# Fitting a helical minibinder to a bacterial tRNA methyltransferase

A phenylalanine on one of the target's helices sat at the heart of this site, with leucines, a tryptophan and several arginines around it. The target was a putative bacterial tRNA (cytidine(34)-2'-O)-methyltransferase, and the binder was an 87-residue miniprotein. All structures and binding effects here were computed, with nothing measured.

Target sequence: MVHVVLVHPEIAWNTGNVGRTCLAAGARLHVVRPLGFSLDEASLRRAGLDYWEHVSPVVWPSWEVLEPRLGEMGEPCFFSAEAQRDLWDVTFPPRVAFVFGRESTGLPESVRMRFRERLVRIPMAPGPVRSLNLSTAVAIVLFEVLRQHRHRSDLFG

Starting binder: MDEVEEQFLRLVDAVSPDGPSAVHDVLLYFLMKGDPEIAVLLMRHVRRRNGDEYLSPEELERFARRYAEVGGLDVDDVRRLVARLAR

Modelled complex:
Amino acid sequence: MVHVVLVHPEIAWNTGNVGRTCLAAGARLHVVRPLGFSLDEASLRRAGLDYWEHVSPVVWPSWEVLEPRLGEMGEPCFFSAEAQRDLWDVTFPPRVAFVFGRESTGLPESVRMRFRERLVRIPMAPGPVRSLNLSTAVAIVLFEVLRQHRHRSDLFG
Amino acid sequence: MDEVEEQFLRLVDAVSPDGPSAVHDVLLYFLMKGDPEIAVLLMRHVRRRNGDEYLSPEELERFARRYAEVGGLDVDDVRRLVARLAR
């Protein structure tokens, strides 16, 4: 089972898009408060309402509540543009928790420092392009783990 | 088509509503990684599903040439990828 954790996501559209991608991949979505938006149905309808009732994300009141539970999800892996290890150089076990930060500033500094040996970078083409969109970053990671793992027939339901 | 390919196609269909820019980033990742076969599979599927204009061959060739120049990819491999997508 693959888990996706969004820490303090700021934009409802991105979280909705992540939810759709998680549903397609058979991944479990977690969100960690505070959020930059309401989880009410109307706010999420614009990004993927048809899927949201099936996504059923786990909502955590804080990082401090979620952190001791990471081991239950699987091996944690934290994504940061500042990391030295590239995504395609990391081998993922069958049970993993992929942790992503907020759109504006990424993972909280305290989290990056505590888990710095578990930080991974998503390689990007050189150029003037800023960081990847959050929902795109999650999609790329899910594509990579699918590539590394054998077929998961449960993804088709 | 094998089950892994079907999973890739489902996943890219979940991404494509985000727009062509999101799909381009996924394709670029696999091209930079050196897995052009996955990128070809995804490109063909997205074009069949959304129409040729969604990922035009010209736009993909432009991206592919840039990657060959800056990413260290074999230019001929990239051109073969684009040619396969155009046909």

In the starting model, binder helices 1 and 2 met over that phenylalanine, target Phe143. Helix 1 ran on toward target Arg20, while helix 2 reached target Trp88. In each round, a script made one or more replacements in the incumbent, meaning the best design so far.

## Helix 2 against target Trp88 and Phe143

The M32V mutation in round 1 was predicted to compromise affinity severely. Binder Met32 had rested against target Trp88, Met124 and Ala125, whereas the valine variant could not be placed with confidence. Valine is shorter, branches next to the backbone and is less comfortable in helices, so either reach or helix stability may have suffered.

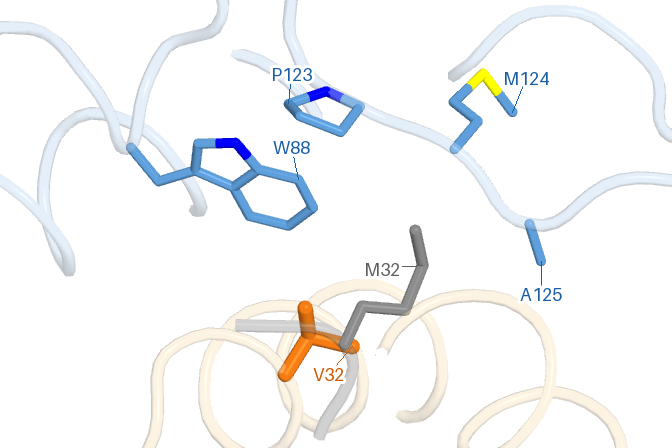
M32V near target Trp88, Met124 and Ala125, with the old side chain gray, the new one orange and target residues blue. Only one of the repeated predictions is pictured each time, with dashes for its possible hydrogen bonds; the text counts only contacts that most of the models share.

Introducing Y29N in round 2 sharply decreased computed affinity. Binder Tyr29 had nestled among target Leu87, Trp88, Pro123 and Ile140 while hydrogen bonding to Glu144. No reliable complex emerged with asparagine, which can form hydrogen bonds but probably could not fill the space left by the ring.

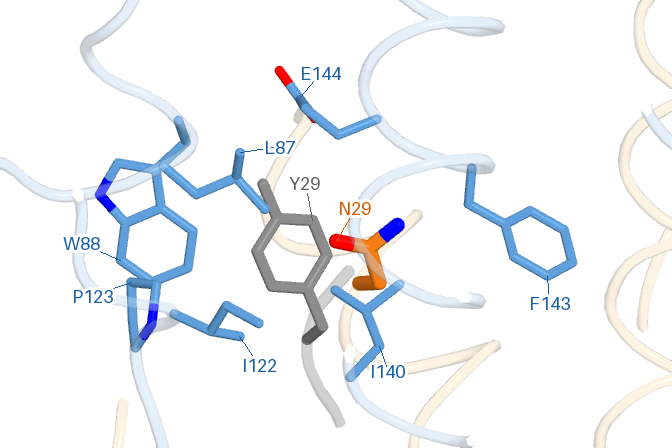
Y29N overlaid on the earlier pose, among target Leu87, Trp88, Ile140 and Glu144.

In round 3, the model suggested that F30Y greatly hindered recognition of the target. Binder Phe30 had lain against target Phe143, and adding a hydroxyl left the binding mode uncertain. One plausible reason was the cost of burying a polar group without a suitable partner. The starting design remained the incumbent.

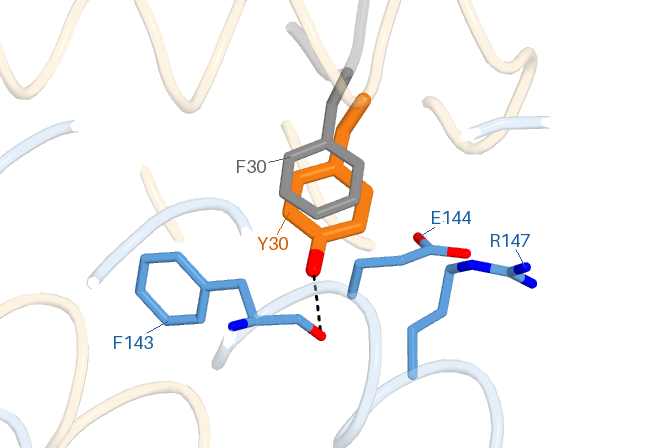
F30Y beside target Phe143, Glu144 and Arg147.

## The hydrophobic center and its flanking arginines

With V12I, in round 4, the binder was predicted to hold the target more firmly. Both the old valine and the new isoleucine, on helix 1, touched target Phe143. The extra carbon presumably made an existing nonpolar contact snugger, and Ile12 was carried forward.

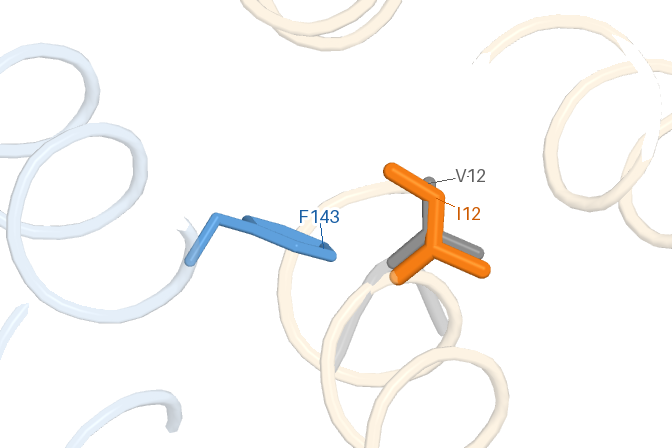
V12I next to target Phe143.

Round 5 combined P17D, D18K and F30N, which made for a far worse binder in the prediction. Binder Pro17 had leaned on target Arg20, binder Asp18 had formed a salt bridge with that arginine and a hydrogen bond to target Asn17, and binder Phe30 had met target Phe143. The variant had no trustworthy placement. Putting lysine near an arginine and removing an aromatic ring were both plausible causes, but their effects could not be separated.

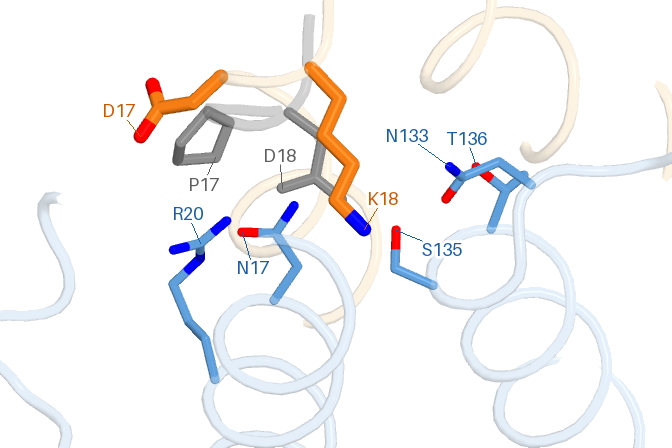
D18K and P17D overlaid on the earlier pose, near target Asn17, Arg20 and Ser135.

What K33V produced in round 6 was tighter modelled binding. Binder Lys33, on helix 2, had touched target Trp88 and Arg147, bringing its positive charge close to the arginine's. Valine kept both contacts and likely relieved the repulsion. Elsewhere, binder Phe30 gained contact with target Arg147, and binder Asp35 formed a salt bridge with target Arg150. Binder Leu28 took over from Met32 against target Met124, while binder Asp25 left target Leu132. This design, carrying Ile12 and Val33, became the incumbent.

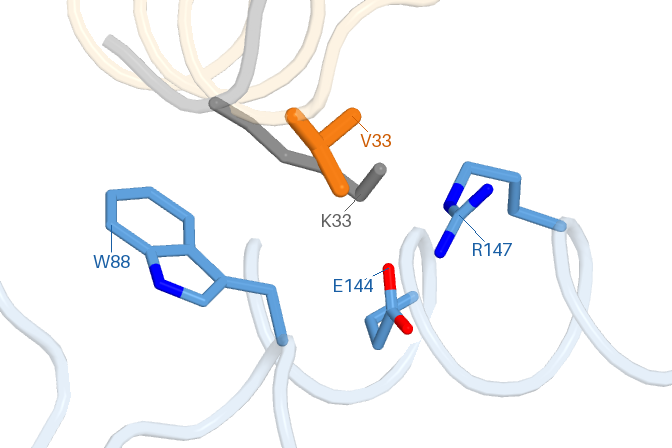
K33V with target Trp88, Glu144 and Arg147.

Together, the V4I, D18E and L42F replacements of round 7 badly compromised predicted affinity. Binder Ile4 kept valine's contact with target Arg150 and added Leu146. Binder Glu18 still touched target Asn17 and hydrogen bonded to Ser135, but lacked aspartate's hydrogen bond to Asn17 and salt bridge with Arg20. On helix 3, binder Phe42 made no lasting contact where leucine had reached target Phe143. No single replacement could be blamed, though keeping the charge at position 18 had evidently not been enough to keep its interactions.

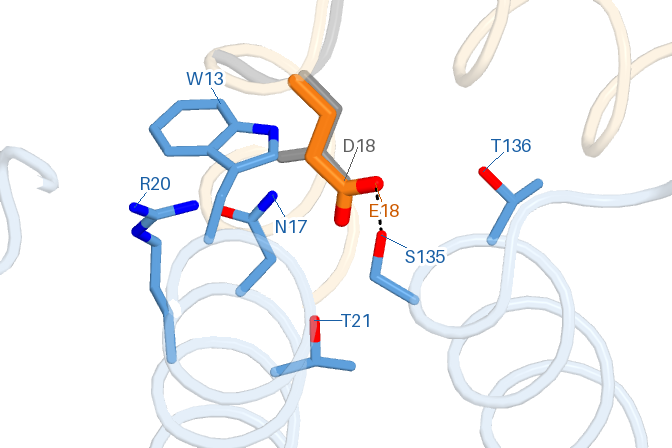
D18E among target Asn17, Arg20 and Ser135.

Introducing L11A in round 8 greatly decreased the binder's expected affinity. From helix 1, Leu11 had spanned target Thr21, Ala25 and Phe143, while alanine reached only Phe143. Binder Asp18 also stopped nestling against target Asn17. Trimming the leucine probably left a hollow in the hydrophobic center.

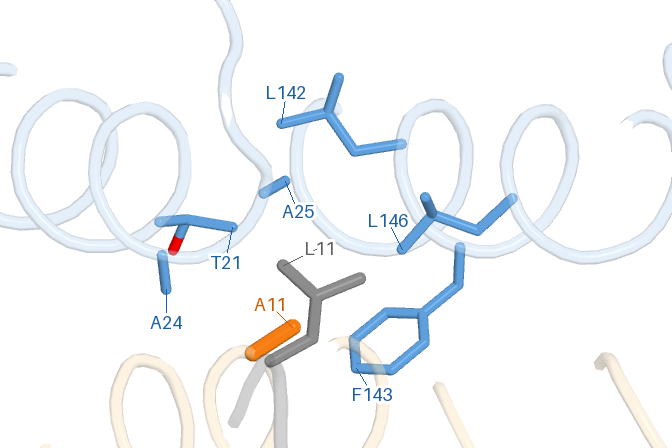
L11A facing target Thr21, Ala25, Leu142 and Phe143.

## Along helix 2

For round 9, the model suggested that M32Q hindered recognition. Binder Gln32 still touched target Trp88, as methionine had. Binder Leu28 lost target Met124, and binder Asp25 regained target Leu132. Glutamine has roughly methionine's reach, so its polar amide may simply have been a poorer neighbor for the tryptophan ring.

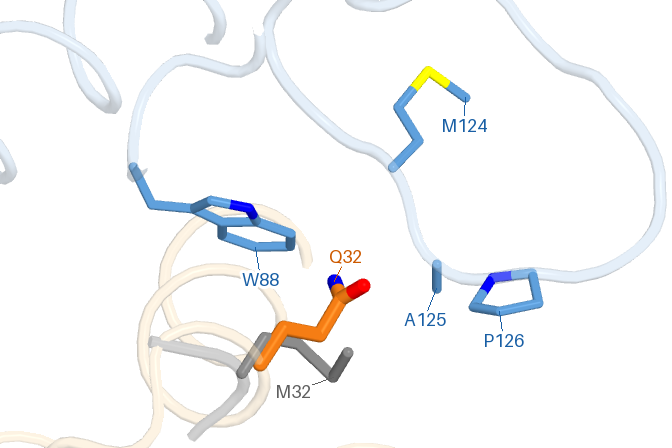
M32Q beside target Trp88, Met124 and Pro126.

With A22Y, in round 10, the modelled binder held the target less firmly. Binder Ala22 had only grazed target Thr136. Tyrosine reached target Asn133, but binder Pro17 came away from target Arg20. The bulky ring may have bought its new contact by disturbing the fit nearby.

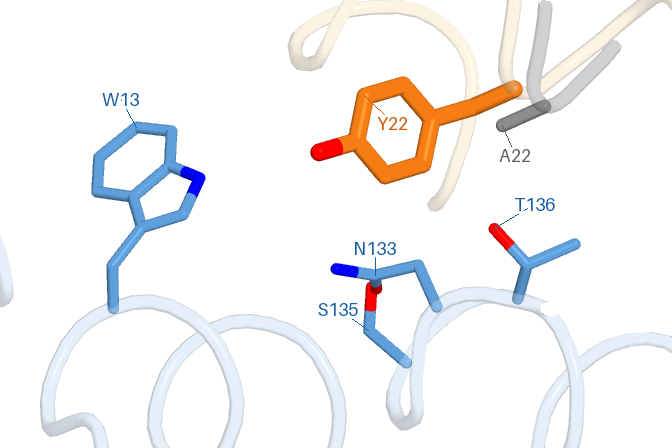
A22Y near target Asn133, Ser135 and Thr136.

In round 11, D25M, Y29F and R66L made for a much worse predicted binder. In the incumbent, Asp25 had touched target Thr136, Tyr29 had hydrogen bonded to target Glu144, and Arg66 on helix 4 had hydrogen bonded to the backbone of target Met124. The variant found no convincing orientation. Every replacement removed a polar group, so the loss could not be pinned on the tyrosine hydroxyl alone.

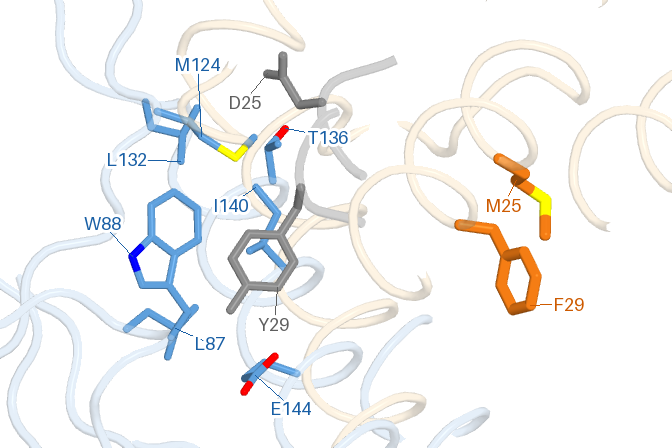
Y29F and D25M overlaid on the earlier pose, with target Trp88, Met124, Thr136 and Glu144.

What A22Q, F30V and E69M produced in round 12 was far weaker computed binding. Binder positions 22 and 69 merely brushed the target before and after. Binder Phe30, however, had pressed against target Phe143 and Arg147, and valine scarcely reached Phe143. The missing ring was the likeliest cause, although it was not tested alone, and contacts gained elsewhere did not compensate.

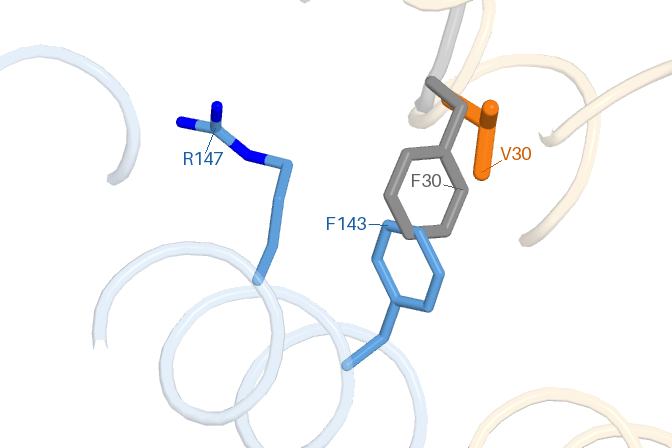
F30V opposite target Phe143 and Arg147.

## The edges of the interface

The Q7R, M32L and N50R replacements of round 13 boosted predicted affinity greatly. On helix 1, binder Arg7 kept glutamine's contact with target Leu146 and extended to Phe156, as a long side chain with a flat, charged tip can do with an aromatic ring. Binder Leu32 preserved a nonpolar contact with target Trp88, while binder position 50, on helix 3, had no persistent contact in either form. The added reach was an appealing explanation, but no variant isolated it. All three replacements entered the incumbent.

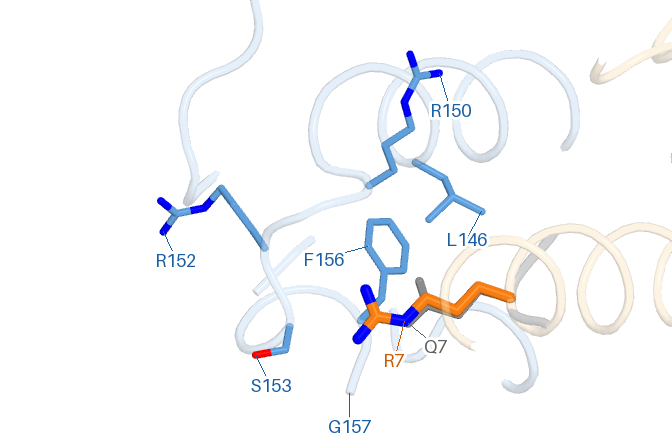
Q7R with target Leu146, Arg150 and Phe156.

Introducing A14Q in round 14 decreased modelled affinity by a wide margin. Binder Ala14 had sat against target Arg20 with a backbone hydrogen bond to it. Glutamine also touched and hydrogen bonded to that arginine, but binder Pro17 lost contact with it, and binder Asp18 lost its hydrogen bond to target Ser135. The larger side chain probably crowded a closely fitted corner.

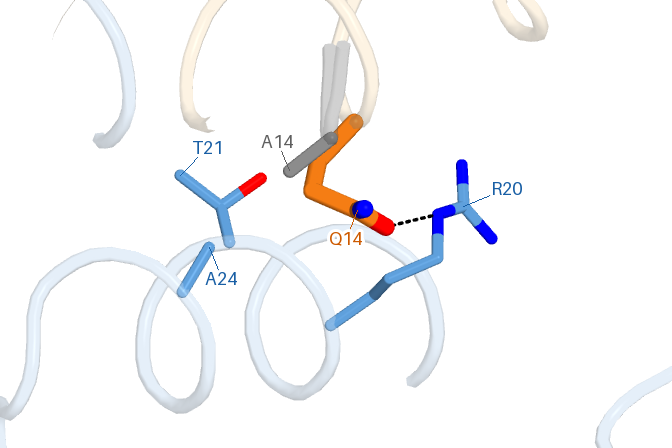
A14Q beside target Arg20, Thr21 and Ala24.

In round 15, the model suggested that D35H did not appreciably affect recognition. Binder Asp35, in a loop, had formed salt bridges with target Arg147 and Arg150. Histidine gave these up but still touched Arg147 and hydrogen bonded to it, and binder Ile38 gained contact with the same arginine. The exchanges may have roughly balanced, and the incumbent kept Asp35.

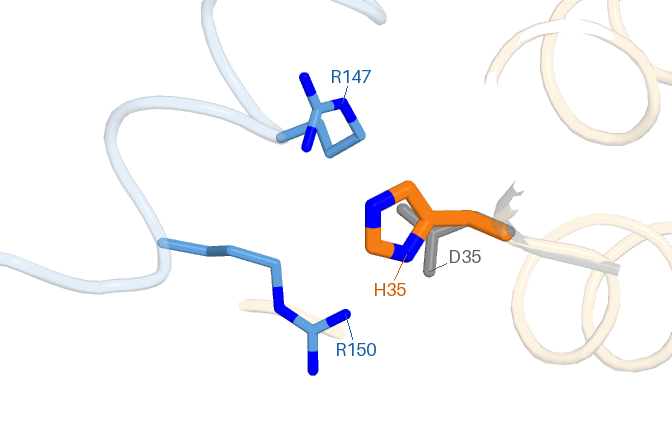
D35H near target Arg147 and Arg150.

## What the target wanted

The best design came from round 13. It carried Q7R, V12I, M32L, K33V and N50R, had a confidently modelled interface, and was predicted to bind far better than the start.

Final binder: MDEVEERFLRLIDAVSPDGPSAVHDVLLYFLLVGDPEIAVLLMRHVRRRRGDEYLSPEELERFARRYAEVGGLDVDDVRRLVARLAR

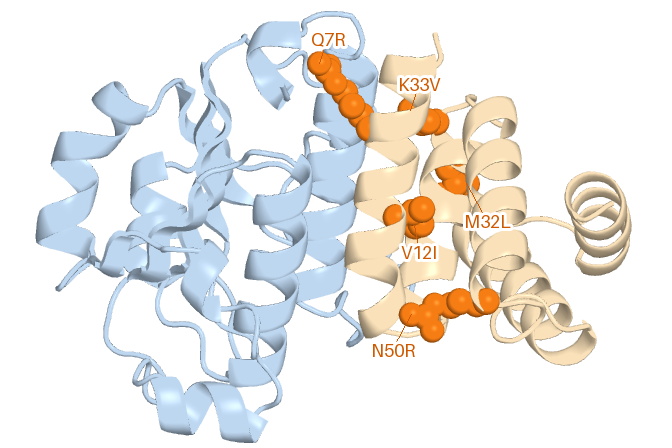
The final complex, with the target pale blue, the binder pale orange and side chains that differ from the start as orange spheres.

The predictions favored a well-filled hydrophobic center around target Phe143, built from binder Phe8, Leu11, Ile12, Val26, Phe30 and Leu42, although Phe8 and Val26 were never varied. Beside target Trp88, they favored tyrosine at binder position 29, leucine or methionine at 32, and valine over lysine at 33. Near target Arg20, they favored a small Ala14 and a short, acidic Asp18 on the binder, with Ala22 also kept small. Binder Arg7 had support only as part of a combination, and position 35 accepted aspartate or histidine.

The changes they disfavored on the binder were shrinking Leu11 or Tyr29, adding polarity at 30 or 32, putting valine at 32, adding bulk at 14 or 22, and keeping a positive charge next to target Arg147.